The target was the cyclophilin-type domain of the peptidyl-prolyl cis-trans isomerase cyp15 from Rhizopus delemar.

Target sequence: LGTSAIIRTTSGDIHMRLFPDAAPKAVENFTTHAKNGYYDNLIFHRVIKGFMIQTGCPFGDGTGGESIWGDDFEDEFSREFRHDRPYTVSMANAGPNTNGSQFFITVAPTTWLDNKHSVFGRVTAGMDVVHSIESAKVDKTNKPLDDIKIINIDI

Starting minibinder sequence: MSELSKLVLKLVKKKGLGYLDFTFVEFVLEDPEEATEEMQEEAQEFIDFITKDPEDAEEFEKLKNQ

Folding the sequences together gives this model.
């Protein structure tokens, strides 16, 4: 069940490895949305330098996103896959068991997120693309001034 | 959750910001020795933004000093 993905962005490609054994629902949700084009043309709507880049909101403002099942789904925490390093791919949420479609990629260890956000992948190539996005100029809500888009995601 | 954290969460929601913004600020406030200088600077800019209202700023400082 090992899976990889390529997030093709207007800043370049980000390659990632997925962890379906550790986070089976998050991986199924991500890969199904990707295949269906759910993420196509969505922006990185929140970028916090030194922390993470966030995307996956169909409204581009962090307020939206559904799972493939139509409802929020439960967290999938792992002892093995933690926010212990940069380039960790994890589900955004609005508190316990509120996973929808939004996800983020870290640029530093972010261990305070352990047991709060479901780690479902890791970047394997394109770290320079991640840092290019991280370095974008943002407004006061941490939204990039010039849109950076997911073109599509290859599974 | 501390009273300070509850206020920060309320203010983050009031400004239309996300849960990750809240957990980032909470981390920096609770564990400043673990936060890099860059994280501290980013968190302070964020705190300044969410506490622009003088009443919120006053409450924030009160709770922070507890």
């Amino acid at each position: 069940l090992g899976t990889s993905a390529i997030i093709r962005t207007t800043s370049g490609d980000i390659h990632m490895r997925l962890f379906p054994d550790a986070a089976p629902k998050a991986v199924e949700n991500f890969t199904t949305h990707a295949k269906n084009g759910y993420y196509d043309n969505l922006i990185f709507h929140r970028v916090i330098k030194g922390f993470m880049i966030q995307t996956g909101c169909p409204f581009g403002d962090g307020t939206g996103g559904e799972s493939i099942w139509g409802d929020d789904f439960e967290d999938e925490f792992s002892r093995e896959f933690r926010h212990d390093r940069p380039y960790t791919v994890s589900m955004a949420n609005a508190g316990p068991n509120t996973n929808g479609s939004q996800f983020f990629i870290t640029v530093a260890p972010t261990t305070w997120l352990d047991n709060k956000h479901s780690v479902f992948g890791r970047v394997t190539a394109g770290m320079d693309v991640v840092h290019s996005i991280e370095s974008a100029k943002v407004d006061k809500t941490n939204k990039p001034l010039d849109d950076i888009k997911i073109i599509n995601i290859d599974i | 959750m501390s009273e300070l954290s509850k206020l920060v969460l309320k203010l983050v929601k009031k400004k239309g910001l996300g849960y990750l913004d809240f957990t980032f600020v909470e981390f920096v406030l609770e564990d400043p020795e673990e936060a890099t200088e860059e994280m501290q600077e980013e968190a302070q800019e964020f705190i300044d933004f969410i506490t622009k209202d003088p009443e919120d700023a006053e409450e924030f400082e009160k709770l922070k000093n507890q």

All structures and all changes in binding were predicted by computation, and none was checked by experiment.

## Mutant 1: G18D

Binder residue G18 lay in a loop, just grazing target R46. Its replacement by aspartate was computed to be strongly unfavorable, and the starting design remained the parent sequence. No reliable binding geometry emerged. Although an acid might seem a natural partner for arginine, the loop may have needed the small size or backbone freedom of glycine.

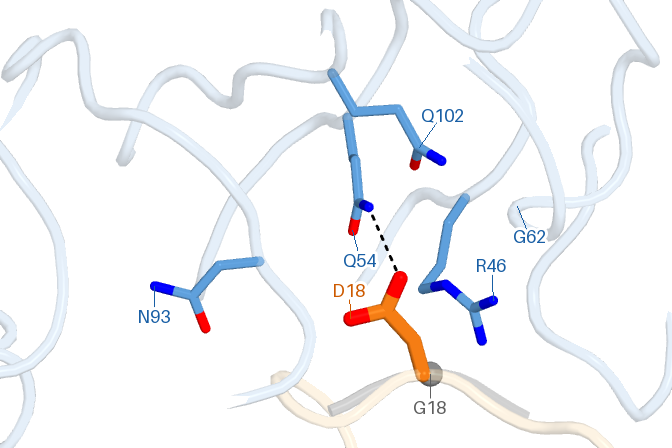
G18D is shown with the old residue in gray, the new side chain in orange, and target residues including R46, Q54 and N93 in blue. Only one of the repeated predictions is pictured each time, with dashes for its possible hydrogen bonds; the text goes by what most predictions agree on, which may be fewer bonds.

## Mutant 2: L20W+F24Y

Both substitutions enlarged side chains in binder helix 2, where L20 nestled among target F51, M52, F104, L113 and H117, and F24 met target I48, F51 and W112. By the model, this mutant was far less likely to bind, and its placement was uncertain. Tryptophan may have overfilled the pocket, or the tyrosine hydroxyl may have suited its nonpolar surroundings poorly.

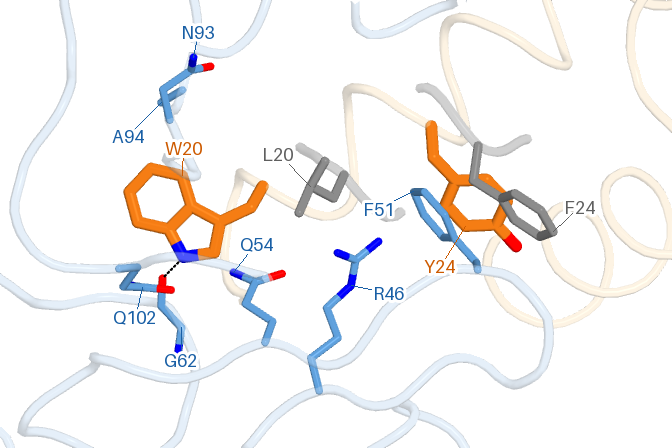
L20W+F24Y is shown with target residues including R46, F51 and Q54.

## Mutant 3: L20F+D21P

Here the binder's pocket-filling L20 became phenylalanine, while proline replaced D21, which formed a salt bridge with target R46. The calculation strongly disfavored the pair and gave no dependable complex. Proline removed the charge and could have distorted helix 2, but crowding by the aromatic ring was also plausible.

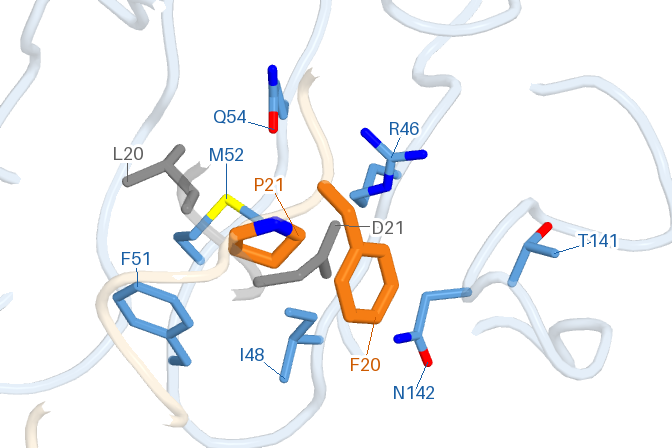
L20F+D21P is overlaid on the parent's pose, near target R46, F51 and M52.

## Mutant 4: L17E

Glutamate replaced L17, a binder loop residue resting against target T141. The substitution was predicted to be deleterious. The model could not position this mutant with confidence, but a charged group was probably a poor substitute for leucine's nonpolar contact.

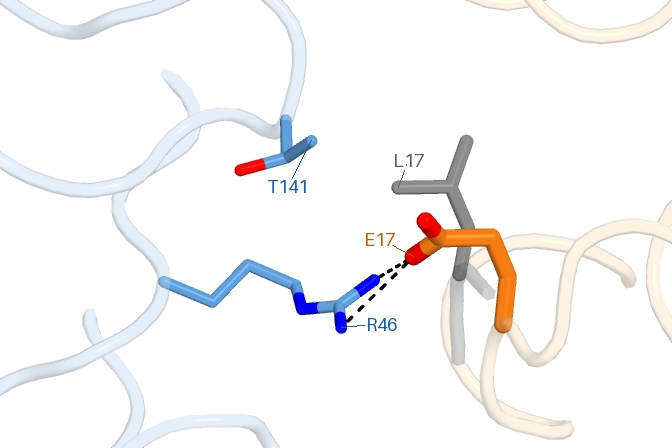
L17E is shown beside target R46 and T141.

## Mutant 5: L20M

Binder L20, seated in the pocket around target F104 and L113, was changed on its own to methionine. This was expected to reduce affinity greatly, and no convincing bound structure was found. Since both residues are hydrophobic, the pocket seemed to prefer leucine's compact, branched shape to a longer, flexible chain.

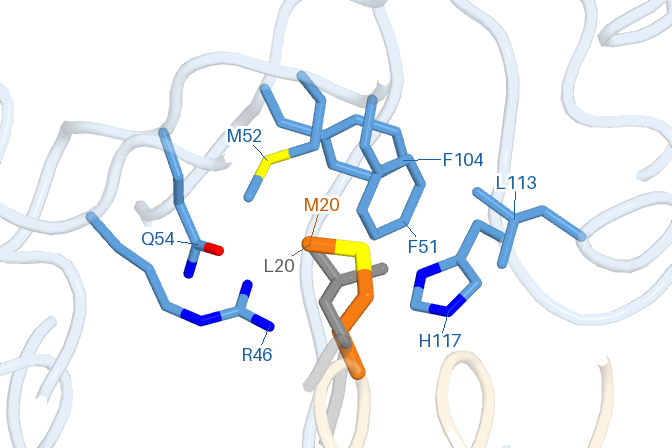
L20M is shown among target F51, M52, F104, L113 and H117.

## Mutant 6: F49Q

In binder helix 3, F49 leaned on target K140 and T141. Glutamine at this position was computed to be highly unfavorable, leaving the binding mode unresolved. The ring had probably covered the nonpolar parts of those target side chains in a way that a polar amide could not.

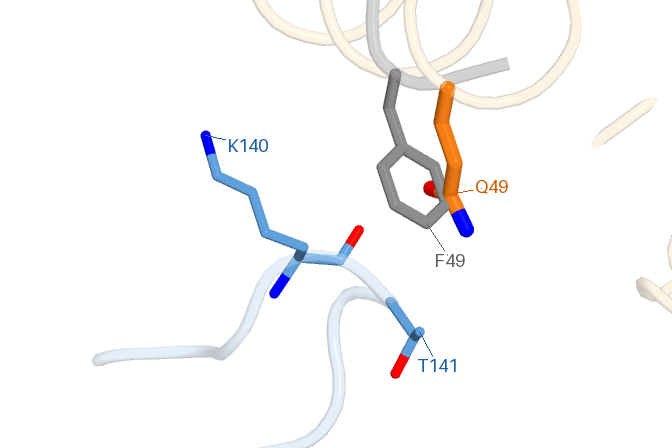
F49Q is shown next to target K140 and T141.

## Mutant 7: F24M

Methionine took the place of binder F24, whose ring contacted target I48, F51 and W112. The mutant was disfavored by the calculation and had no trustworthy bound orientation. A flat, rigid ring may have matched this largely aromatic patch better than a flexible chain did.

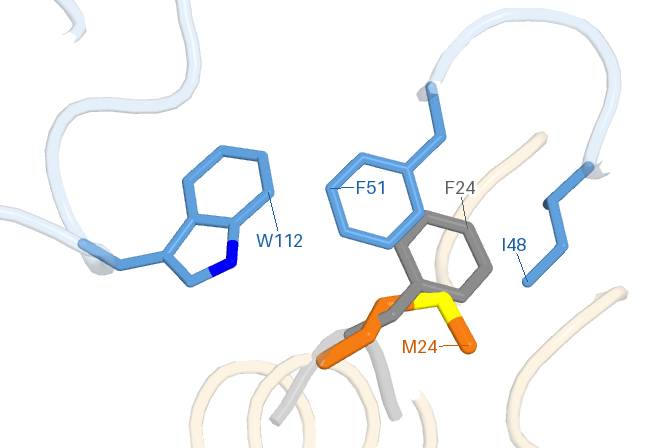
F24M is shown with target I48, F51 and W112.

## Mutant 8: T23E

T23, in binder helix 2, scarcely reached target W112 and L113. Changing it to glutamate was predicted to be strongly beneficial, and the mutant became the parent sequence. E23 lay against target L113 and H117 and formed a hydrogen bond with H117. The longer side chain apparently reached a polar partner that threonine could not, outweighing the loss of binder L20's contacts with target F51 and M52.

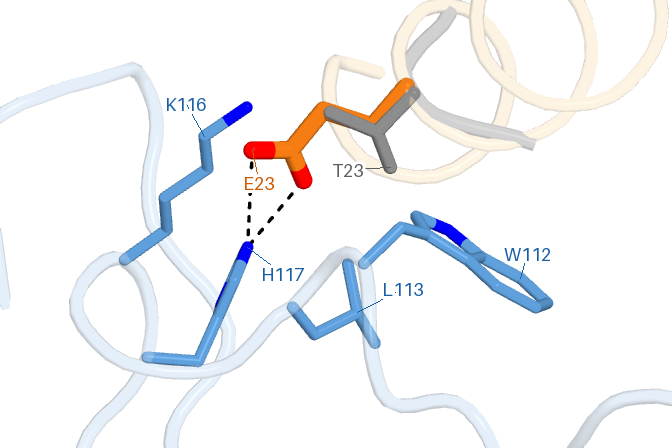
T23E is shown near target W112, L113, K116 and H117.

## Mutant 9: D21Q+E42S

Two binder acids were neutralized: D21, the salt-bridge partner of target R46, and E42 in helix 3, which touched target I48 and K49. The combination was expected to enhance affinity and was carried forward alongside T23E.

Q21 stayed against target R46 and made hydrogen bonds to R46, N142 and the backbone of T141. Binder S42 formed a hydrogen bond with the backbone of target K49, and binder E38 gained a salt bridge to that lysine. This wider polar network probably repaid the lost ion pair, although neither substitution could be credited separately.

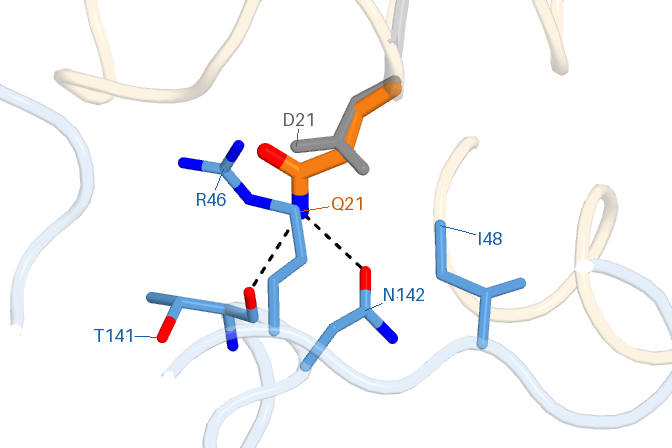
D21Q is shown with target R46, I48, T141 and N142.

## Mutant 10: E23F

Phenylalanine replaced binder E23, which contacted target L113 and hydrogen-bonded to target H117. The model judged the mutant much less likely to bind than the parent sequence. The ring rested on target L113 and K116 but no longer engaged H117, suggesting that nonpolar bulk could not stand in for the hydrogen bond.

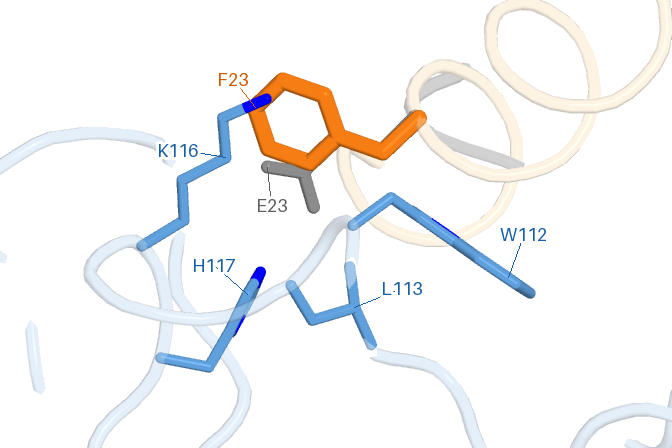
E23F is shown beside target L113, K116 and H117.

## Mutant 11: E38Y+M39F

Aromatic rings were introduced at neighboring positions in binder helix 3. E38 had touched target K49 and G50, pairing with the lysine's charge while lying near the target's acidic E134, and M39 had contacted target W112. Together the substitutions were computed to be unfavorable.

Y38 exchanged the salt bridge for a hydrogen bond to the backbone of target K49, and F39 met target G50 and W112. Binder Q21 and F46 gained contacts, but binder S42 lost its hydrogen bond, and F24 and F49 parted from target I48 and T141, respectively. The added bulk may have shifted the binder across the site.

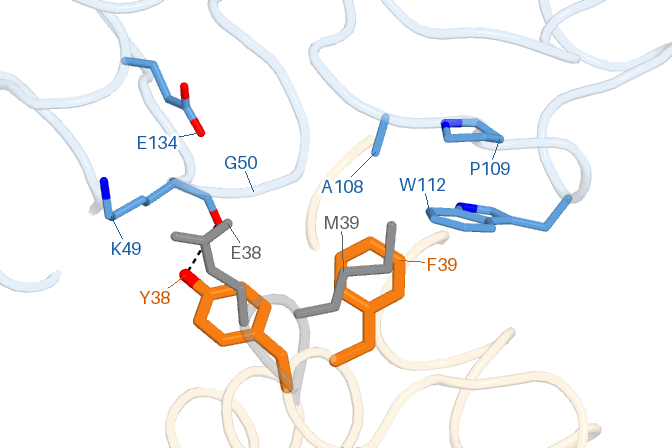
E38Y+M39F is shown with target K49, G50, W112 and E134.

## Mutant 12: F27K

F27 in binder helix 2 sat against target W112, and its conversion to lysine was expected to reduce affinity. K27 still touched the tryptophan, but binder F24 no longer did. The ring at position 27 had probably helped to organize a hydrophobic cluster around target W112.

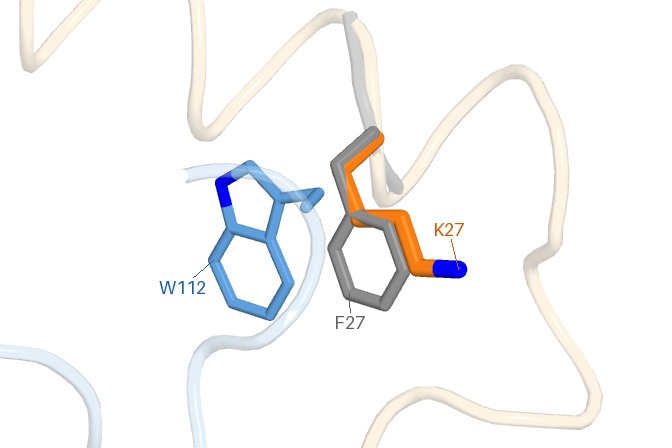
F27K is shown next to target W112.

## Mutant 13: M39G

This substitution removed the side chain of binder M39, another neighbor of target W112. It was predicted to be severely deleterious. G39 made no lasting contact with the target, so the likely cost was lost packing against the tryptophan, perhaps compounded by glycine's tendency to destabilize helices.

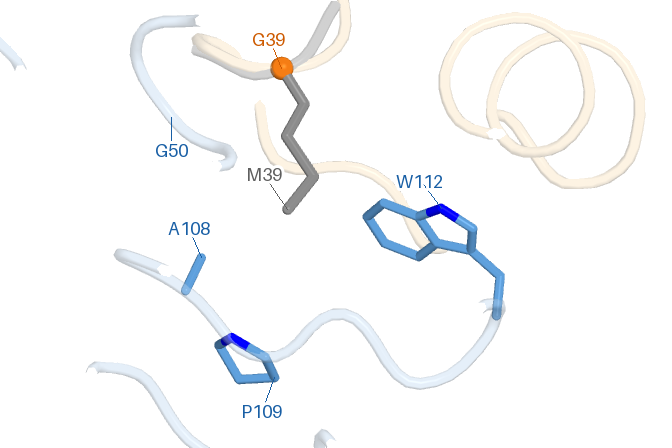
M39G is shown near target G50, A108, P109 and W112.

## Mutant 14: E23K

Lysine reversed the charge of binder E23, which had engaged target L113 and H117. The calculation disfavored the reversal. K23 lost those contacts, including the hydrogen bond, and brought a positive charge close to target K116, probably adding repulsion. Binder K52 was no longer near the similarly charged target K140, but any relief there was evidently insufficient.

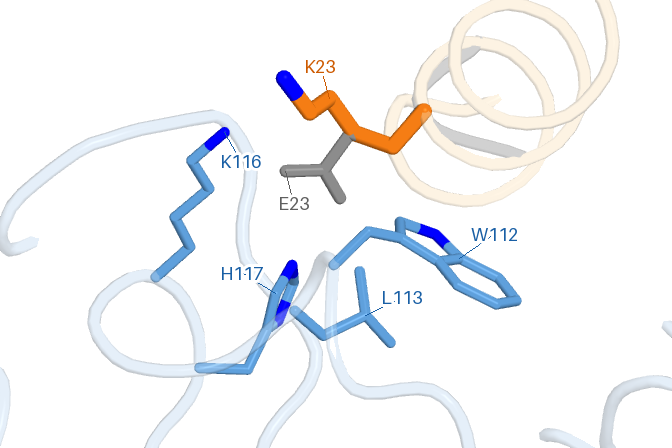
E23K is shown with target L113, K116 and H117.

## Mutant 15: Y19N+L20W

In binder helix 2, asparagine replaced Y19, which covered target A94 and G95, and tryptophan replaced L20, which now contacted target F104, L113 and H117. Binding became far less likely, by the model, and no credible complex was obtained. Crowding at position 20 would agree with the earlier mutants there, although losing the tyrosine ring could also have contributed.

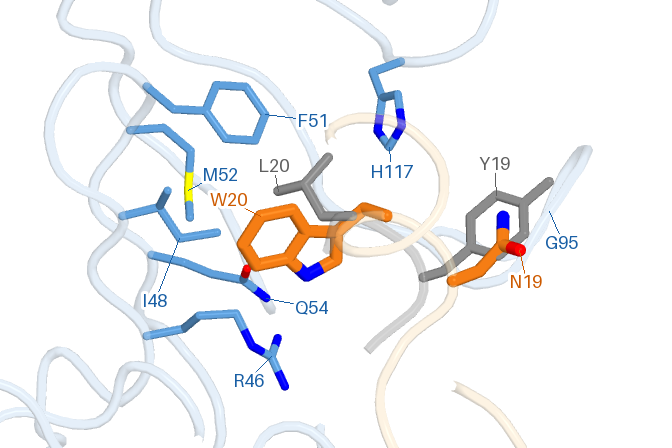
Y19N+L20W is shown with target residues including F51, M52, G95 and H117.

## Mutant 16: F46I

F46 in binder helix 3 made only glancing contact with target N142. Isoleucine here was computed to be favorable and was retained. I46 settled against target N142, while binder K52 no longer lay close to target K140. The smaller, branched side chain may have seated the helix more comfortably and eased that repulsion.

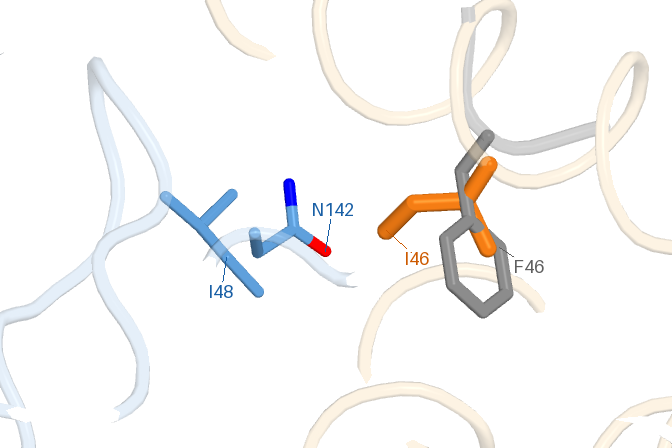
F46I is shown beside target I48 and N142.

## The final design and the target's preferences

The best design carried D21Q+T23E+E42S+F46I. It was strongly favored over the starting sequence by the calculation, and its interface was predicted with confidence.

Final sequence: MSELSKLVLKLVKKKGLGYLQFEFVEFVLEDPEEATEEMQESAQEIIDFITKDPEDAEEFEKLKNQ

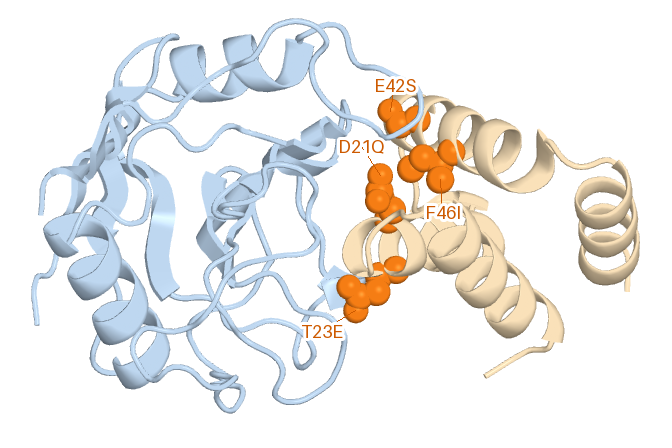
The final complex is shown with the target in pale blue, the binder in pale orange, and the side chains that differ from the start as orange spheres.

The predictions favored a binder with closely fitted hydrophobic anchors: leucine at position 20 for the pocket at target F104, L113 and H117, and F24, F27 and M39 around target W112. Nonpolar binder residues L17 and F49 were preferred near target T141, as was glycine at loop position 18.

Around these anchors, the model favored glutamate at binder position 23 to reach target H117, and isoleucine at 46 to meet target N142. Binder Q21 and S42 were favored as a pair, offering hydrogen bonds to target R46 and N142 and to the backbones of T141 and K49. The changes to avoid, by prediction, were larger or more flexible residues at binder position 20, aromatic or positive ones at 23, paired rings at 38 and 39, and polar residues or glycine in place of the hydrophobic anchors.